Client: The target is the phosphocarrier protein HPr from Burkholderiaceae, a small bacterial protein that relays phosphate during sugar uptake. The sequence may be one domain of it. The binder is a nanobody, numbered straight along its chain.
Target: MAQALIEIGPKWGRYDTARAGEALAGAAGRFQSDIVVVANGRHANAKDAMSVVALRAKCGTRMQILSSGPDEDDALDSLASLLTQR
Starting nanobody: QVQLQESGGGLVQAGGSLRLSCAASERLSSFSSVGWFRQAPGREREFLAQIKIRTGATYYAESVKDRTTISRDNAKNTVYLEMNNLNADDTGIYFCAAQRPDPDDPHPVRLYWGQGTQVTVSS

This is the structural model for those sequences.
């Protein structure tokens, strides 16, 4: 299992919450690993757009990413890079 | 392509209940999940509930789970939201959303949204 704690960057703040959840879930869906994101006292399957939207994560939100599977490190690196873009 | 139509909104008395319908333009089995969101004036769209179509599993936002039920009728291609004990904070536009895998895309996450139905809770 791979994990990281990140802070969501300002590029993410340019999406409305629904589009942000769709984008994260799309990116996560590229990987075979199970991916969980934790923010605002809630957790979600990162591949489930509706559950990601429910986190209400925004620019400046601290988020934990947990990845488990054959491509767990690539998944973690990709999502952390996406979520922290400036 | 995918069309979702919400109905059942309107004016409701505080302490009352609502039952909303989301009719889909295609079989529910083409979706991985269907859910409900709402948007109060001046606020972001907020998740309320979802149902996983294959398994029937349901998930609710913690703030409403004690008074909310999501259900479906596959024969009518319709998903329902019932919410009891309404108060003024429940006023807003209620949206249905559906997610399905794109069979031509290995990362198949698209949300399809309905137009929304207004619910207004009066004192």
């Amino acid at each position: 299992m791979a994990q990281a704690l990140i802070e969501i960057g300002p590029k993410w703040g340019r999406y409305d919450t629904a589009r942000a959840g769709e984008a994260l879930a799309g990116a996560a869906g590229r990987f075979q690993s199970d991916i969980v994101v934790v923010a605002n006292g809630r957790h979600a399957n990162a591949k489930d757009a509706m559950s990601v939207v429910a986190l209400r994560a925004k620019c400046g939100t601290r988020m934990q990413i947990l990845s488990s599977g054959p491509d767990e490190d690539d998944a973690l690196d990709s999502l952390a890079s996406l979520l922290t873009q400036r | 392509q995918v069309q979702l139509q919400e109905s059942g909104g309107g004016l409701v008395q505080a302490g009352g209940s609502l039952r909303l319908s989301c009719a889909a333009s295609e079989r529910l089995s083409s979706f991985s999940s269907v859910g409900w969101f709402r948007q109060a004036p001046g606020r972001e769209r907020e998740f309320l509930a979802q149902i996983k179509i294959r398994t029937g599993a349901t998930y609710y936002a913690e703030s409403v789970k004690d008074r909310t039920t999501i259900s479906r009728d596959n024969a009518k291609n319709t998903v329902y939201l019932e919410m009891n004990n309404l108060n003024a904070d429940d006023t807003g536009i209620y949206f249905c959303a559906a997610q399905r895998p794109d069979p031509d895309d290995p990362h198949p996450v698209r949300l399809y949204w309905g137009q929304g139905t207004q619910v207004t809770v009066s004192s």
Which part of the target does it cover?

Consultant: Mostly two helical stretches. One offers the target's Ala18, Glu22, Ala25, Gly26, Gly29 and Arg30; the other offers Ala49, Met50, Ser51, Val53 and Ala54. Lys47 and Asp48 sit in a loop just before the second, with Arg56 and Lys58 in loops beyond it. The surface is therefore small and greasy in the middle, with charges around it.

On the binder, Phe37 packs against Met50 and Val53, Phe47 against Ala54, and Leu111 against Glu22, Ala49 and Met50. Polar contacts surround them: Lys52 and Glu44 form salt bridges with Asp48 and Lys58, and Gln50 hydrogen-bonds to Asp48 and Ser51. These structures are modelled, and every effect on binding discussed here is a prediction drawn from them, not a measurement.

Client: The first step is p.Lys52Arg, in CDR2. What is at stake there?

Consultant: Lys52 forms a salt bridge with the target's Asp48, and arginine keeps the positive charge. Even so, the substitution is expected to hurt badly, and the starting sequence remains the parent sequence. The model finds no trustworthy placement for the variant, so there are no new contacts to read. Charge alone evidently doesn't secure this position, and the contacts don't explain why.

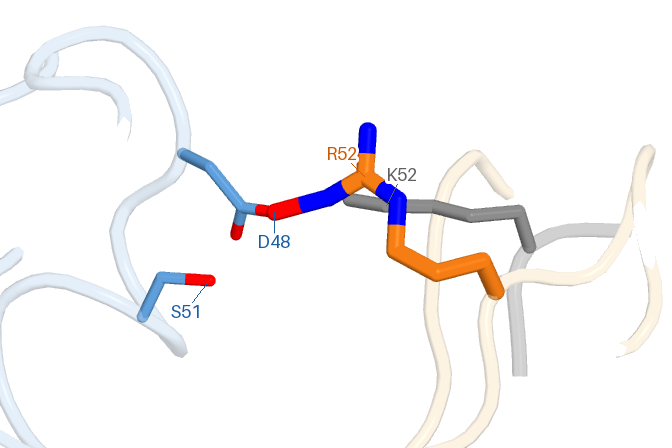
Close-up of p.Lys52Arg, with the old side chain in gray, the new one in orange and the target's Asp48 and Ser51 in blue. Each close-up shows one of several predicted models, with close polar atoms joined by dashes; the text counts only contacts that most of the models share.

Client: Next comes a triple, p.Val34Met/p.Pro106Lys/p.His107Tyr. What do those residues do beforehand?

Consultant: Val34, in CDR1, only grazes the target's Met50, and Pro106, in CDR3, has no lasting contact. His107, also in CDR3, does more: its side chain hydrogen-bonds to the backbone of Gly29 and rests against that residue. Together the three are expected to make little difference, so the parent sequence stands. Met34 still only grazes Met50, Lys106 finds no partner, and Tyr107 loses the Gly29 contacts. Those contacts may be worth little, though with three changes at once, one could mask another.

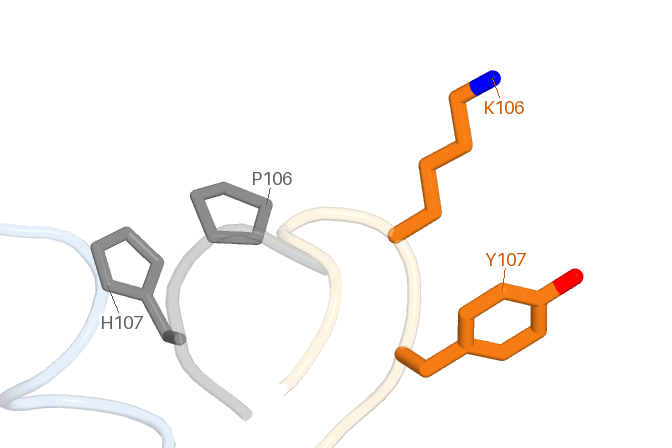
Close-up of p.Pro106Lys and p.His107Tyr, with the old binder laid onto the new pose and no target residue near enough to be drawn.

Client: The following step isolates that position with p.His107Gly. What happens when the side chain is simply removed?

Consultant: The same hydrogen bond and packing at Gly29 are at stake. The predicted effect is again close to neutral, and the parent sequence is unchanged. Gly107 has only a marginal contact with the target's Arg30, and the binder's Val109 no longer packs on Gly26. This supports the earlier hint: His107's contacts look real in the model but seem to contribute little.

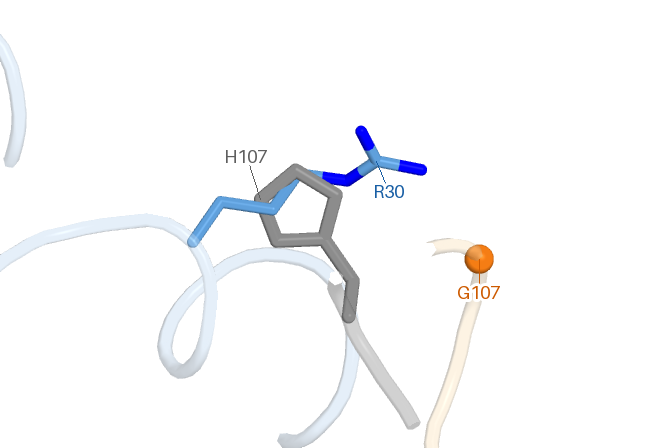
Close-up of p.His107Gly, with the old binder laid onto the new pose and the target's Arg30 drawn.

Client: Then another triple, p.Lys52Leu/p.Val109Pro/p.Arg110Tyr. What do these three touch?

Consultant: Lys52 has its salt bridge with Asp48, Val109 packs on the target's Ala25 and Gly26, and Arg110 lies at the edge of Glu22. The combination is expected to hurt badly, and it isn't carried forward. No dependable pose emerges. Leucine can't replace the charged contact with Asp48, which may matter, but this step alone can't say which substitution is responsible.

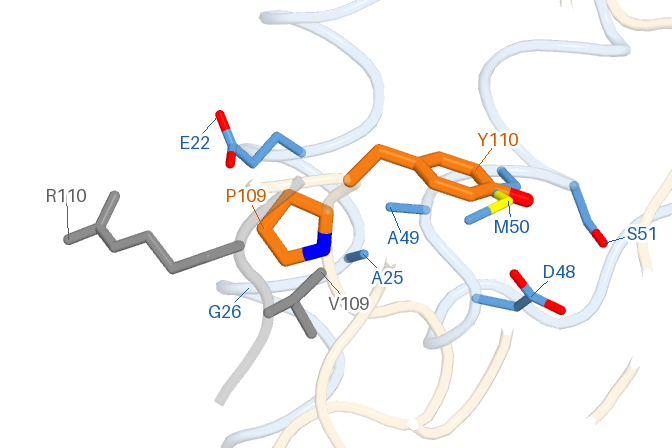
Close-up of p.Val109Pro and p.Arg110Tyr, with the variant laid onto the earlier pose and the target's Glu22, Ala25, Gly26, Asp48, Ala49, Met50 and Ser51 drawn.

Client: What about p.Ala98Arg, a much larger and charged side chain in CDR3?

Consultant: Ala98 comes only marginally near the target's Met50. The model expects no real change from the swap, so the parent sequence stays put. Arg98 has the same marginal contact. Elsewhere, Val109 loses its packing on Gly26, and the binder's Arg43 is no longer close to the like-charged Arg56. The side chain probably gains little because its charge finds no partner on the target.

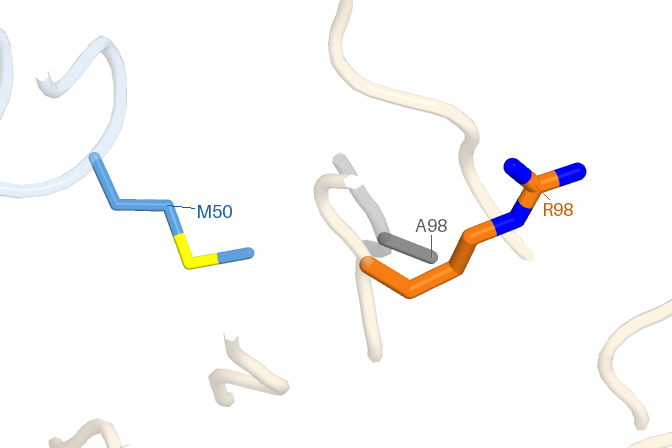
Close-up of p.Ala98Arg beside the target's Met50.

Client: Now p.Lys52Leu is tried alone. Does that help untangle the earlier triple?

Consultant: It does. The residue being replaced is again the salt-bridge partner of Asp48. On its own, the substitution is expected to hurt badly, and the parent sequence is kept. Once more the variant has no reliable pose. Leucine is nonpolar and can't pair with an acidic residue, a likely reason for the loss. It is enough to account for the triple's failure, so Pro109 and Tyr110 remain unjudged.

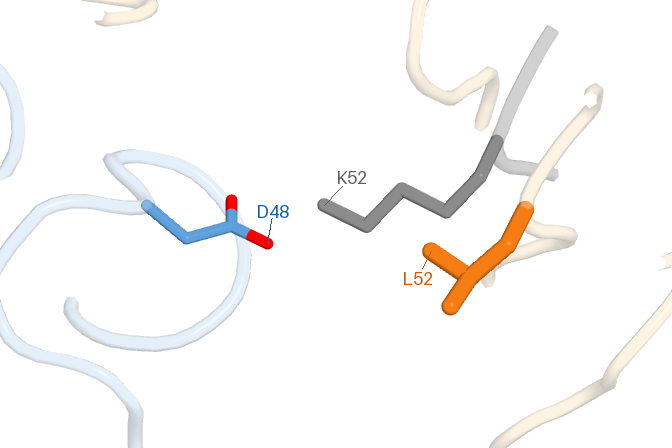
Close-up of p.Lys52Leu beside the target's Asp48.

Client: Position 52 comes up again in p.Lys52Tyr/p.Pro101Tyr/p.Pro108Lys. What are the other two doing beforehand?

Consultant: Neither Pro101 nor Pro108, both in CDR3, has a steady contact with the target; only Lys52 does, through Asp48. This time the set is expected to help, and all three substitutions pass into the new parent sequence. Tyr52 hydrogen-bonds to Asp48 and packs on it, Tyr101 hydrogen-bonds to the backbone of the target's Lys47, and Lys108 remains without a partner. The binder's Arg110 also gains a salt bridge with Glu22, though it now lies near the like-charged Arg19. Glu44 loses its hydrogen bond to Thr17, and Val109 its packing on Gly26. The likely gain is that tyrosine combines an aromatic ring with a polar group, but the three changes can't be credited separately.

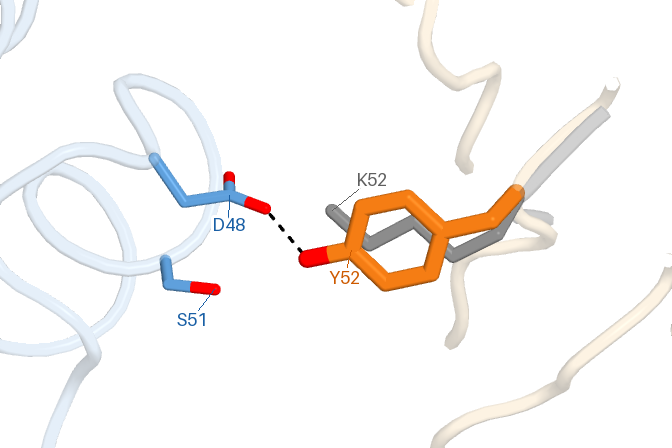
Close-up of p.Lys52Tyr beside the target's Asp48 and Ser51.

Client: With that as the parent sequence, the next step is p.Gln50Lys. Might a positive charge in CDR2 suit Asp48?

Consultant: Gln50 packs on the target's Met50 and hydrogen-bonds to Ser51 beforehand. Overall, the substitution is expected to be roughly neutral, so glutamine stays. Lys50 keeps both contacts and does add a salt bridge with Asp48. However, the neighbouring Tyr52 loses its packing on that same residue, which may cancel the benefit.

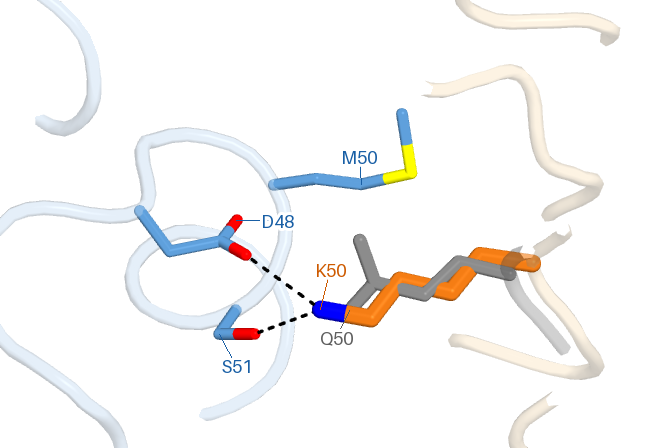
Close-up of p.Gln50Lys beside the target's Asp48, Met50 and Ser51.

Client: Next is p.Gly35Trp in CDR1. Is there room for the largest side chain of all?

Consultant: Gly35 lies at the margin of the target's Met50 and has no side chain of its own. Tryptophan here is expected to hurt badly, and the parent sequence keeps its glycine. The model can't place the variant with confidence. Sheer bulk is the plausible problem, though one variant can't prove it.

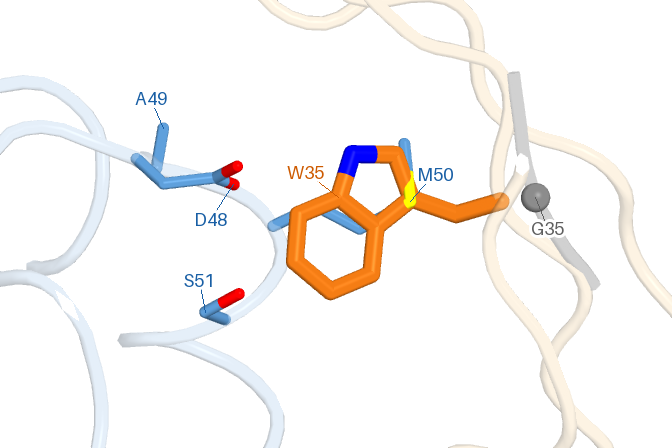
Close-up of p.Gly35Trp, with the variant laid onto the earlier pose and the target's Asp48, Ala49, Met50 and Ser51 drawn.

Client: Back at position 50, what does p.Gln50Asp do with the opposite charge?

Consultant: At stake are the same packing on Met50 and hydrogen bond to Ser51. A large loss is predicted: the substitution is expected to hurt badly, and Gln50 remains. There is no settled pose to inspect. Asp50 would bring a negative charge towards the target's Asp48, and like charges repel, which probably contributes.

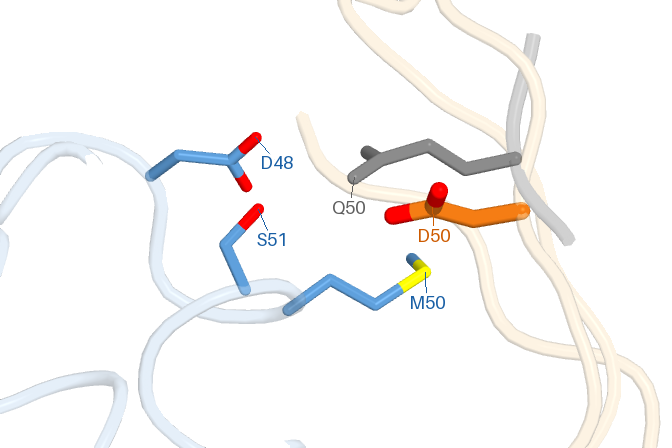
Close-up of p.Gln50Asp beside the target's Asp48, Met50 and Ser51.

Client: Then position 35 again, with p.Gly35Leu. Is a smaller greasy side chain easier to accept than tryptophan?

Consultant: The starting point is the same glycine with its slight contact at Met50. Leucine, too, is expected to hurt badly, and the parent sequence doesn't change. Again the model reaches no firm placement. Since leucine is much smaller than tryptophan, the position may have little room for any sizeable side chain.

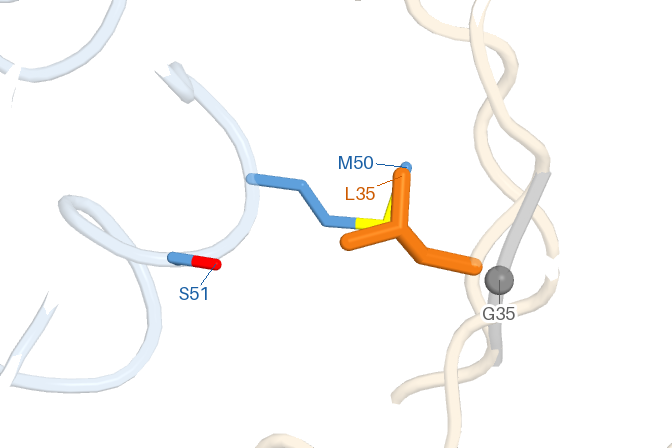
Close-up of p.Gly35Leu, with the variant laid onto the earlier pose and the target's Met50 and Ser51 drawn.

Client: And p.Gly35Arg, which is long and charged instead of greasy?

Consultant: Gly35 still has only that slight contact to lose. The substitution is nevertheless expected to hurt badly, so glycine is retained. No credible pose results here either. Tryptophan, leucine and arginine differ in shape and polarity but share added size, which makes crowding the simplest inference.

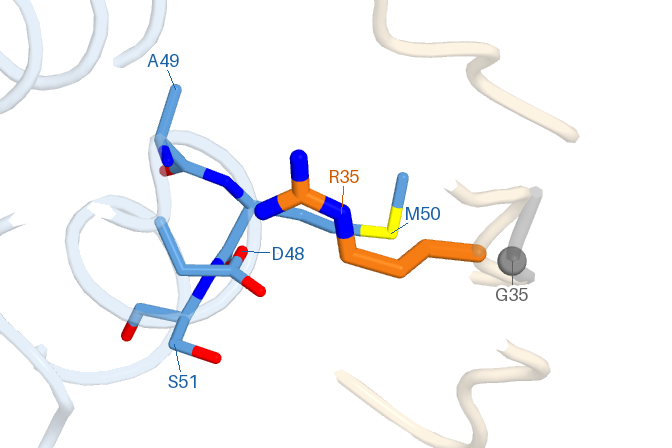
Close-up of p.Gly35Arg, with the variant laid onto the earlier pose and the target's Asp48, Ala49, Met50 and Ser51 drawn.

Client: The next step returns to p.Val109Pro, this time by itself. What does valine hold now?

Consultant: In the current parent sequence, Val109 packs on the target's Ala25 and Ala49. Alone, proline is expected to help, and it joins the parent sequence. Pro109 packs on the same two alanines. Elsewhere, the binder's Asp105 gains a salt bridge with Arg30, and Arg110 is no longer near Arg19. Proline is more rigid than valine, so it may steady the CDR3 loop. Its presence in the failed triple therefore doesn't count against it.

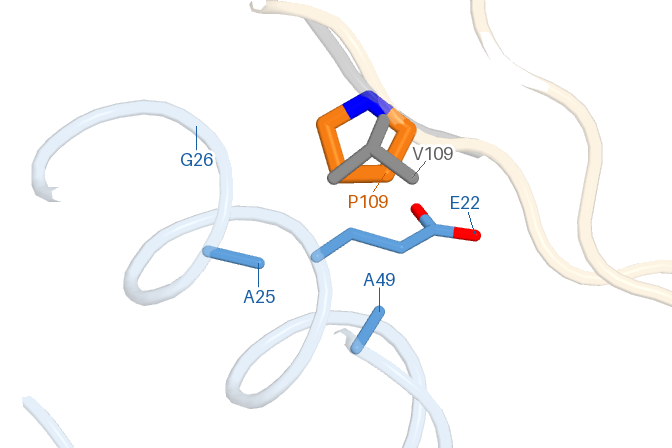
Close-up of p.Val109Pro beside the target's Glu22, Ala25, Gly26 and Ala49.

Client: Now p.Ala97Met, also in CDR3. What does the alanine contribute?

Consultant: Very little: Ala97 has only a glancing contact with the target's Met50. The longer side chain is expected to help, and Met97 enters the parent sequence. It packs properly on Met50, while the binder's Trp113 gives up its packing on Ala18. The likely gain is nonpolar contact between two methionines, outweighing that loss.

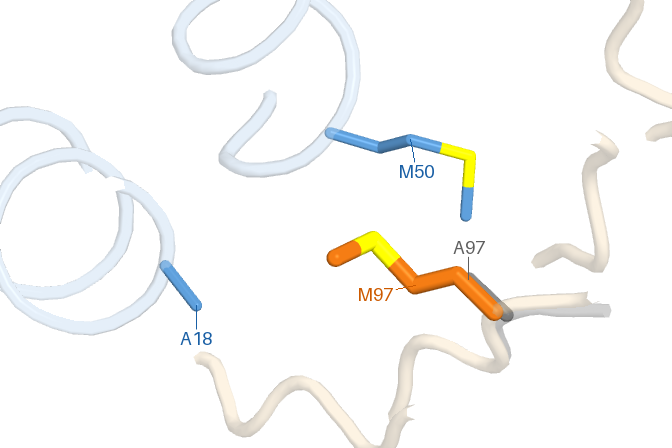
Close-up of p.Ala97Met beside the target's Ala18 and Met50.

Client: What follows from p.Tyr59Leu, at the CDR2 edge of the interface?

Consultant: Tyr59 is only slightly in contact with the target's His43, so little seems at risk. Yet the substitution is expected to hurt badly, and tyrosine stays in the parent sequence. The variant has no pose worth trusting. Leucine lacks the aromatic ring and the polar hydroxyl, but the listed contacts don't explain so large an effect.

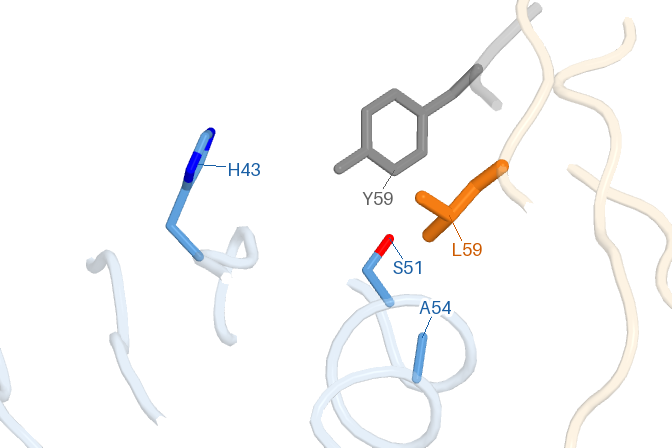
Close-up of p.Tyr59Leu beside the target's His43, Ser51 and Ala54.

Client: Position 98 returns with p.Ala98Leu. Does a greasy side chain do better there than arginine?

Consultant: Ala98 still only skirts Met50. The predicted result is much the same as before the change, so alanine is kept. Leu98 has no more than the same slight contact. Neither charge nor grease gains a foothold, which suggests that this position points at little the target can offer.

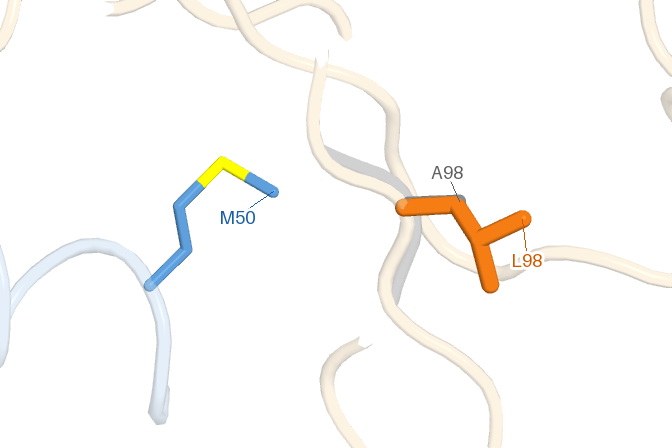
Close-up of p.Ala98Leu beside the target's Met50.

Client: Where does that leave the sequence?

Consultant: The best design is the parent sequence carrying p.Lys52Tyr/p.Ala97Met/p.Pro101Tyr/p.Pro108Lys/p.Val109Pro. Compared with the starting nanobody, this set is expected to help greatly, and its modelled interface is a confident one.
Final nanobody: QVQLQESGGGLVQAGGSLRLSCAASERLSSFSSVGWFRQAPGREREFLAQIYIRTGATYYAESVKDRTTISRDNAKNTVYLEMNNLNADDTGIYFCMAQRYDPDDPHKPRLYWGQGTQVTVSS

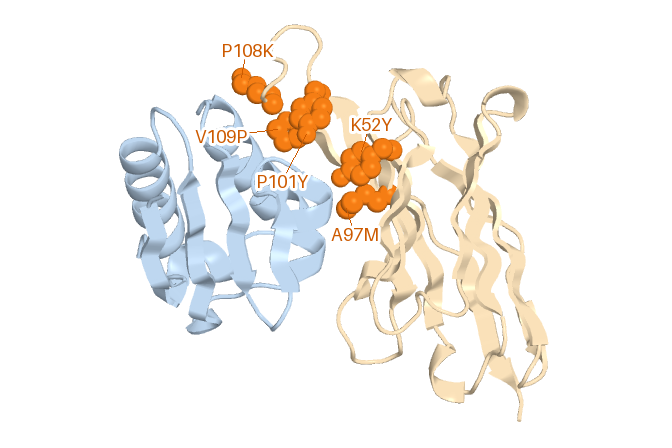
The whole final complex, with the target in pale blue, the binder in pale orange and the side chains that differ from the start shown as orange spheres.

Client: So what does this target want from a binder?

Consultant: The predictions favor a nonpolar core over the target's Ala25, Ala49 and Met50. In the final model, Phe37, Met97, Pro109 and Leu111 provide it. Methionine at 97 and proline at 109 each help when tested alone.

Around that core, the loop at Lys47 and Asp48 favors side chains that can hydrogen-bond. Tyrosine at 52 and 101 fits this, though the two arrive together with Lys108, so their shares are unknown. At 52, both leucine and arginine fail, so neither grease nor positive charge is enough. At 50, glutamine or lysine is tolerated, while aspartate, facing Asp48, is best avoided.

Position 35 should stay glycine, as all three larger side chains fail there. Tyr59 is also best left alone, at least against leucine, even though its contacts look minor. Positions 98 and 107 appear forgiving: changes there neither help nor hurt much, even when His107's hydrogen bond disappears. The broader lesson is that a visible contact isn't always a valuable one, and a faint contact doesn't make a residue expendable.